The target was a bacterial response regulator, or possibly one domain of it: MAVKRKKIVLIVDNNRDIRSYLRHLLQSSFDEYDLELFTEASSDTALKTIKEKNGAIDLVFTNIERPGIDGYTFIHAVKQKYPHISIIICSGSARRGDLEEMSQDNLIVGYIRKPIKDQVFISQVRSIFDAQNLVRIGFEKRDG

The starting design was a 75-residue minibinder: SIEEEFEKYVKSLKKILKAIENAKDEKELKEVRREHFYKLAYIIVQLSYKFPDNEEAKEYIKLGEEGLEKLINVN

The site centred on a helical stretch of the target from Q124 to R142. Binder helix 2 lay along it and also reached the target loop residue N106, while helix 3 met target L134, G138, F139 and R142. All structures and effects on binding described here were computed, not measured.

## Step 1: A41I

Binder A41, in helix 2, rested against target A131. In the A41I variant, predicted recognition of the target was far poorer. No reliable binding mode emerged, possibly because isoleucine was too bulky for the gap between the helices. The starting design remained the current lead.

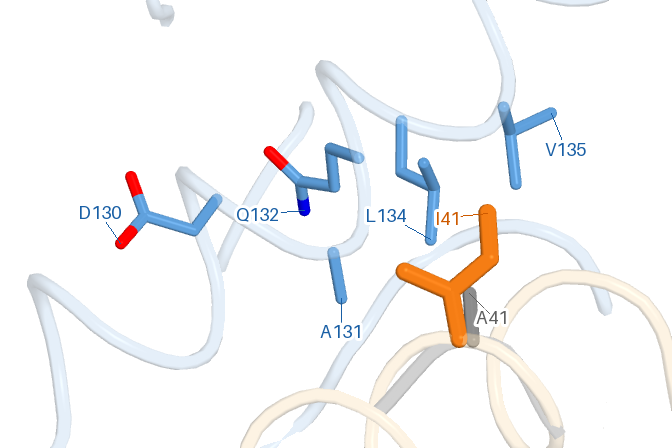
A41I laid onto the earlier design's pose, with the old side chain gray, the new one orange, and target residues including A131, L134 and V135 blue. Dashes in these pictures mark polar contacts in a single prediction; a bond that most other predictions lack is treated as absent in the text.

## Step 2: K8F and I72L

Binder K8, in helix 1, had no steady partner, whereas I72, in helix 3, lay against target G138, F139 and R142. The pair was predicted to weaken binding and was dropped. The variant could not be placed with confidence, and neither mutation could be singled out as the cause.

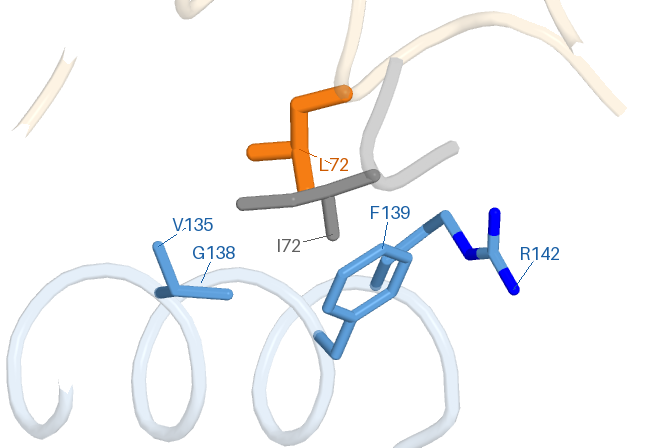
I72L beside target V135, G138, F139 and R142.

## Step 3: S12Q and Y49K

Binder S12, in helix 1, made no lasting contact, and Y49, in helix 2, touched and hydrogen-bonded to target D130. The computed call on the pair was better binding, and it became the current lead.

Q12 hydrogen-bonded to target S103, while K49 formed a salt bridge with target D130 and a hydrogen bond to S127. Binder K8, K15 and K39 also picked up target E100, Q104 and N106, respectively. Glutamine's longer reach and lysine's complementary charge may both have helped.

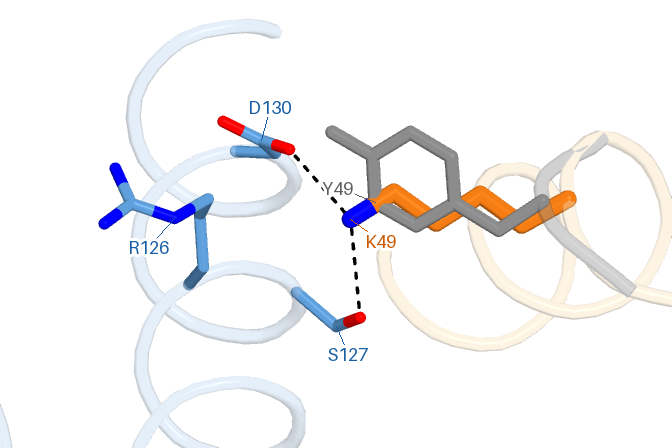
Y49K with target R126, S127 and D130.

## Step 4: A41T

This mutation replaced the methyl group facing target A131 with a branched, polar side chain. With A41T, the binder was expected to bind far less tightly, so alanine stayed. As with isoleucine, no dependable complex was found, suggesting that even modest added bulk did not fit.

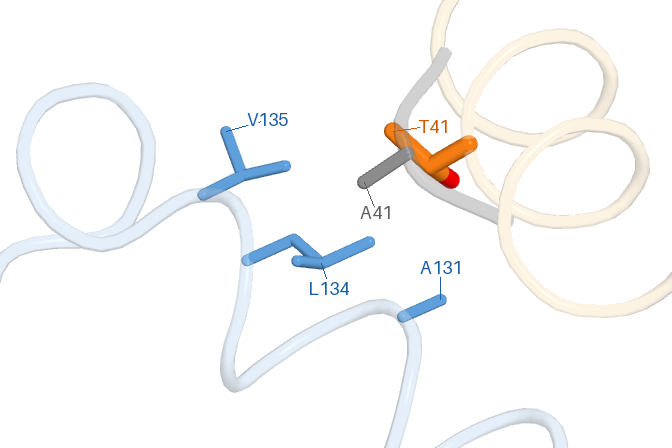
A41T facing target A131, L134 and V135.

## Step 5: K8S

In the current lead, K8 formed a salt bridge with target E100 but also sat near the positively charged target R96. In the K8S variant, modelled recognition was far better, and the mutation was carried forward.

S8 hydrogen-bonded to target E100 and Q104, and binder K39 gained contact with target V109. The short, neutral side chain probably relieved charge repulsion while still pairing with this polar surface.

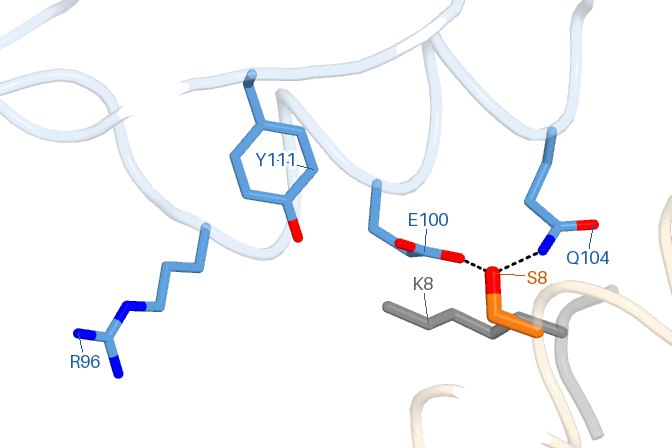
K8S among target R96, E100, Q104 and Y111.

## Step 6: K39R

Binder K39, in helix 2, hydrogen-bonded to the backbone of target S103 and I108 and lay along N106 and V109. K39R was predicted to weaken binding greatly and was not kept.

Arginine made only a hydrogen bond to target S103, and binder S8 and K11 lost contacts on the same target helix. Since the charge was unchanged, the broader arginine tip probably failed to fit where lysine's amine had.

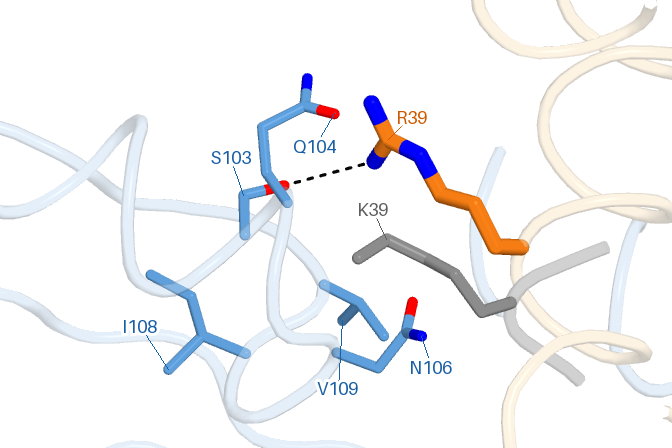
K39R near target S103, N106, I108 and V109.

## Step 7: N75S

The binder's C-terminal N75 only grazed target R142. The computed call on N75S was no real difference, and the current lead stood. Serine was equally peripheral, so the position seemed to contribute little.

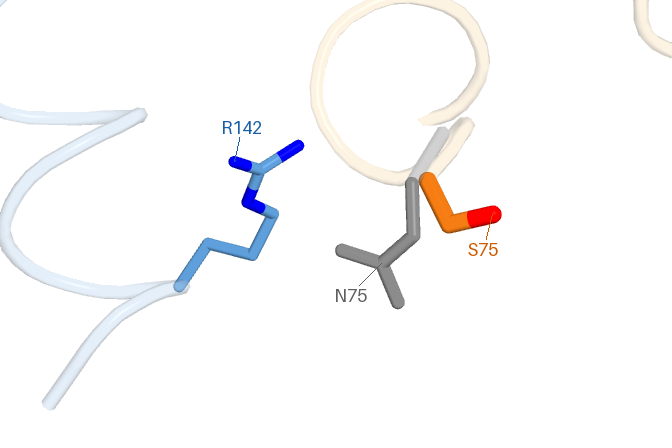
N75S next to target R142.

## Step 8: K11G and Y42H

Binder K11, in helix 1, leaned on target Q104. Y42, in helix 2, covered target V109, S127 and I128 and hydrogen-bonded to Q124. With both mutations, the binder was expected to bind much less tightly, and neither was retained.

G11 had no steady contact, H42 only hydrogen-bonded to the backbone of target V109, and binder K39 lost its packing there. The smaller ring may have left hydrophobic surface uncovered, or glycine may have loosened helix 1.

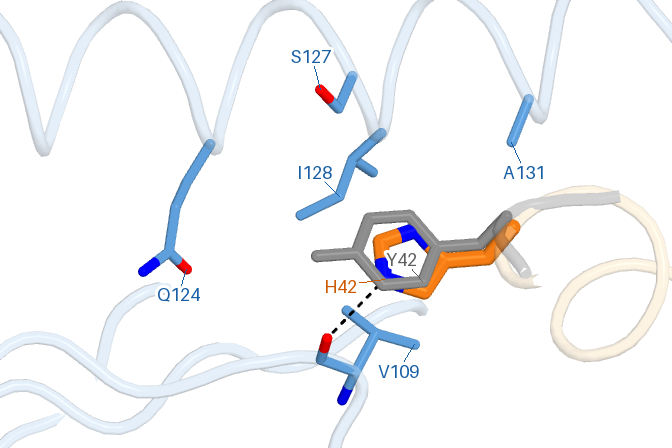
Y42H with target V109, Q124, S127 and I128.

## Step 9: K39I and I72A

Binder K39 held the target backbone at S103 and I108, and binder I72 covered target G138, F139 and R142. In the double variant, predicted recognition was far poorer, so the current lead was unchanged. Its position on the target was uncertain. Isoleucine's side chain cannot donate hydrogen bonds and alanine offers little packing surface, so either mutation could have been responsible.

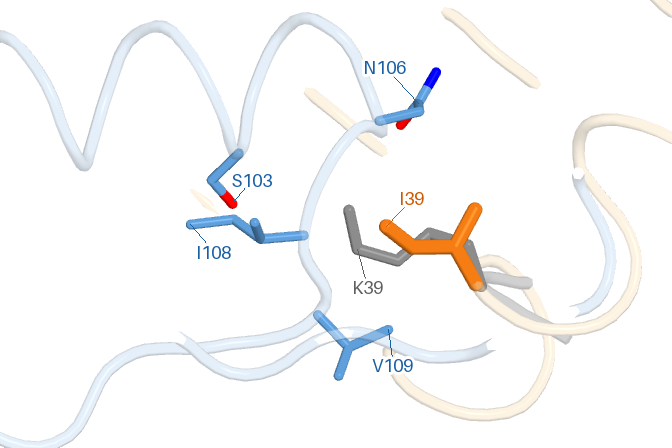
K39I with target S103, N106, I108 and V109.

## Step 10: S8D and F37E

Binder S8 hydrogen-bonded to target E100 and Q104, and F37, in helix 2, sat against target V135 and F139. The pair was predicted to weaken binding sharply and was discarded.

D8 had no stable partner, and E37 kept only target V135. Binder Q12 and R33 also lost their hold on target S103 and F139, respectively. Aspartate may have been repelled by target E100, and glutamate likely suited the hydrophobic patch poorly.

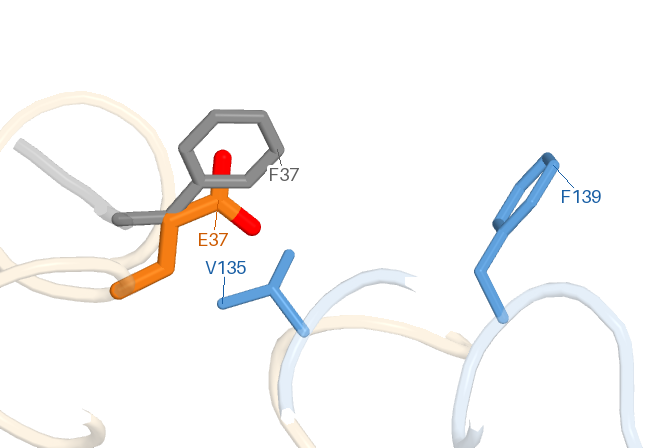
F37E opposite target V135 and F139.

## Step 11: L68M

Binder L68, in helix 3, touched target L134. The modelled call on L68M was about the same binding, and leucine stayed. Methionine made the same contact, suggesting that either similarly sized nonpolar side chain would serve.

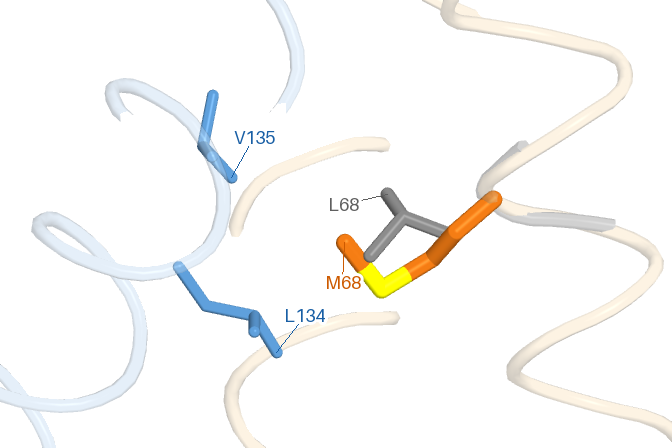
L68M beside target L134 and V135.

## Step 12: Q12S and I72F

Binder Q12 hydrogen-bonded to target S103 and touched Q104, while binder I72 supplemented its packing with a backbone hydrogen bond to target R142. With Q12S and I72F, the binder was expected to bind far less tightly, and both were set aside.

Helix 1 traded the bond to target S103 for contacts with target D105 and N106. F72 reached target V135 but lost R142, and helix 2 shed contacts with target H84, N106 and D130. The binder appeared to have shifted, whether through the larger ring, the return to serine or both.

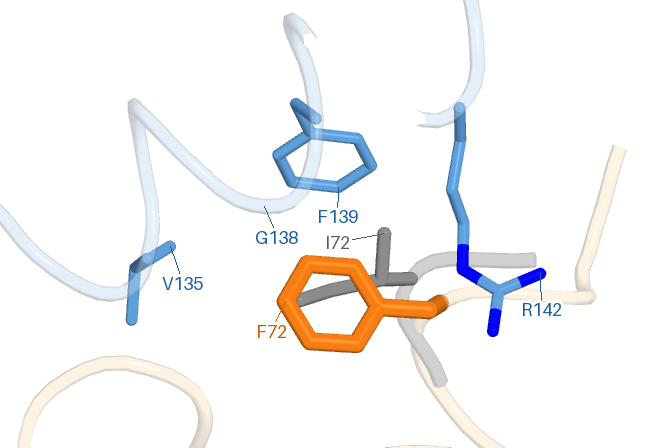
I72F with target V135, G138, F139 and R142.

## Step 13: Q12H and R33L

Binder Q12 engaged target S103 and Q104, and R33, in helix 2, lay on target F139 near the like-charged R142. In this variant, computed recognition was much poorer, and the current lead held.

H12 still touched target Q104 but made no bond to S103, L33 only brushed target F139, and binder K11 and V74 also lost contacts. The rigid histidine ring may have been unable to mimic glutamine, although the two mutations were not separated.

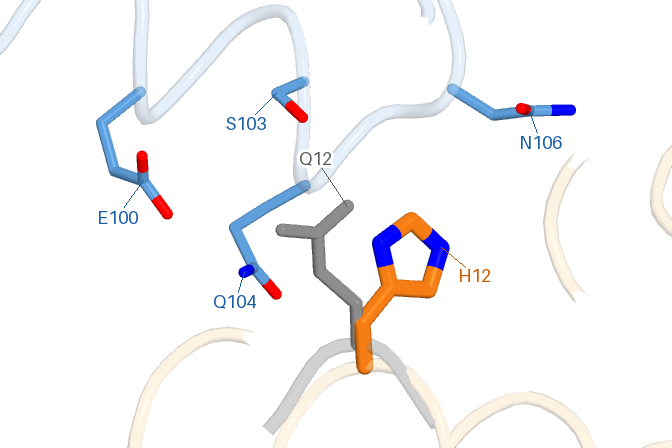
Q12H near target E100, S103, Q104 and N106.

## Step 14: E35L and F37I

Binder E35, in helix 2, made only a backbone hydrogen bond to target N106, and F37 contacted target V135 and F139. The pair was predicted to strengthen binding and became the current lead.

L35 kept the backbone bond and added packing against target P83, while I37 kept both hydrophobic partners. Binder V74 lost a backbone bond to target R142. The new nonpolar contact with proline was a plausible source of the gain, but I37 may also have contributed.

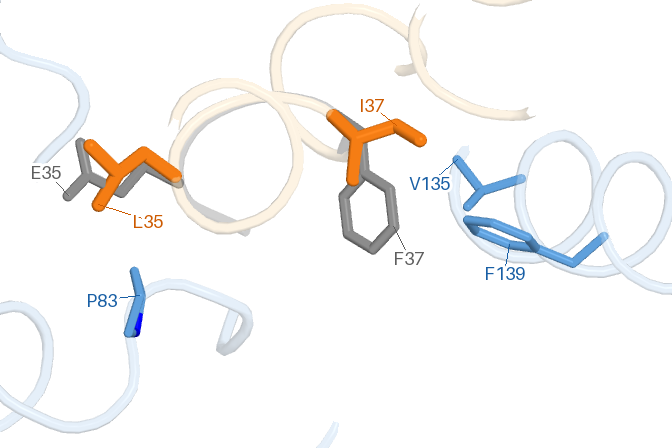
E35L and F37I with target P83, V135 and F139.

## Step 15: Q46N and I72V

Binder Q46, in helix 2, hydrogen-bonded to target S127, and I72 met target G138, F139 and R142. The predicted call was no appreciable difference, and the pair was not adopted.

V72 preserved isoleucine's contacts. The shorter N46 scarcely reached target S127, and binder Y42 lost its bond to target Q124, suggesting that neither hydrogen bond was essential.

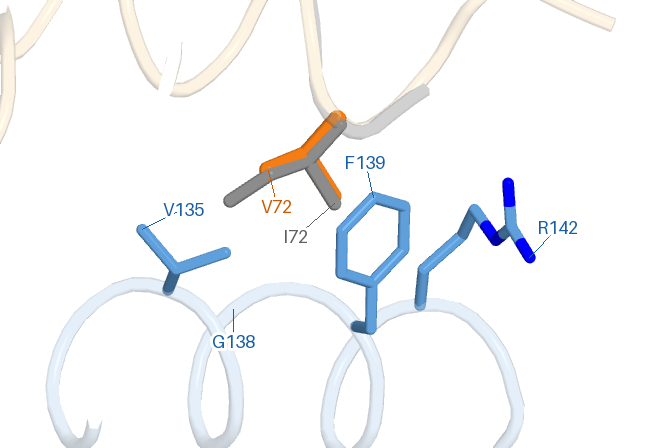
I72V against target V135, G138, F139 and R142.

## Step 16: R34S and Y38F

In binder helix 2, R34 touched target P83, and Y38 nestled against target H84, Q132 and V135. With both mutations, the binder was expected to bind about as tightly, and the current lead stayed. F38 kept the same partners, while S34 hardly met target P83, so the arginine contact appeared dispensable.

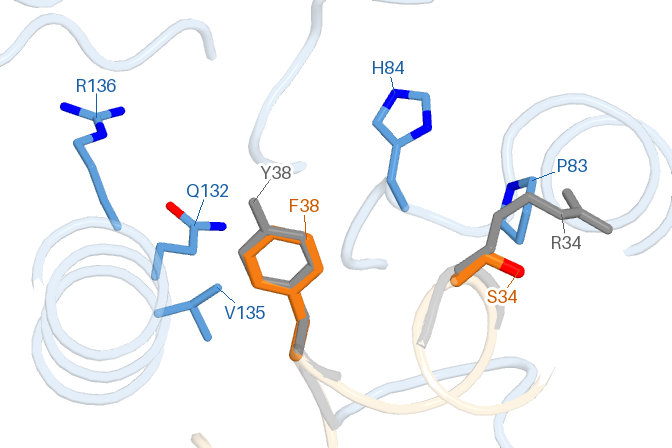
R34S and Y38F with target P83, H84, Q132 and V135.

## Step 17: Y38F

Binder Y38, facing target H84, Q132 and V135, was next mutated alone. In the Y38F variant, predicted recognition was intact, though the mutation was not carried forward. The contacts persisted, implying that they relied on the ring rather than the hydroxyl.

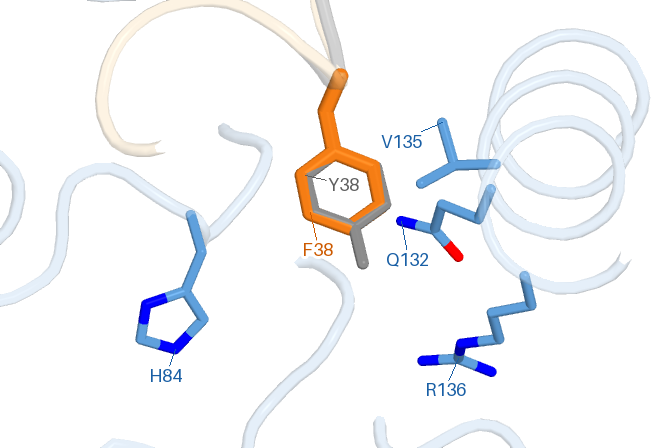
Y38F among target H84, Q132, V135 and R136.

## Step 18: R33I

Binder R33 still lay on target F139, close to R142. R33I was predicted to leave binding essentially unchanged and was not adopted.

I33 made only glancing contact with target F139. At target R142, binder V74 regained its backbone bond and I72 lost its packing, while binder K15 lost its bond to the backbone of target Q104. Reduced repulsion may have offset the lost contacts. This tolerance pointed to Q12H as the likelier cause of the decline in step 13, without proving it.

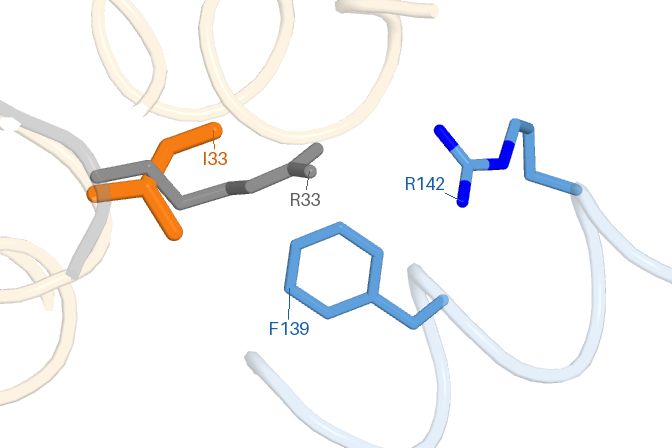
R33I beside target F139 and R142.

## The best design and what the target favored

The design from step 14, carrying K8S, S12Q, E35L, F37I and Y49K, was the best overall: SIEEEFESYVKQLKKILKAIENAKDEKELKEVRRLHIYKLAYIIVQLSKKFPDNEEAKEYIKLGEEGLEKLINVN

It was predicted to bind far better than the starting design, and its interface was modelled with confidence.

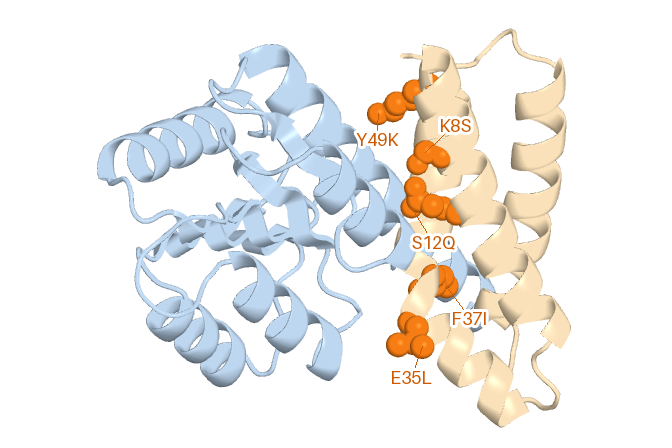
The whole final complex, with the target pale blue, the binder pale orange and side chains that differ from the start as orange spheres.

The predictions favored a close-fitting, largely nonpolar face on binder helix 2. It placed alanine at 41 against target A131, a hydrophobic residue at 37 against target V135 and F139, and tyrosine or phenylalanine at 38. Paired mutations also supported, less directly, tyrosine at 42, leucine at 35 beside target P83 and lysine at 49 opposite target D130. On helix 3, leucine or methionine served at 68, and isoleucine or valine at 72.

For the target's polar surface around E100 to N106, the predictions favored hydrogen-bonding side chains of suitable reach: serine at binder position 8, lysine at 39 and probably glutamine at 12. Binder positions 33, 34, 46 and 75 each tolerated a substitution.

The predictions most clearly disfavored branched residues at 41 and arginine at 39. Acidic residues at 8 and 37, glycine at 11, histidine at 12 and 42, isoleucine at 39, and leucine, alanine or phenylalanine at 72 also warranted caution, although each was tried only alongside another mutation.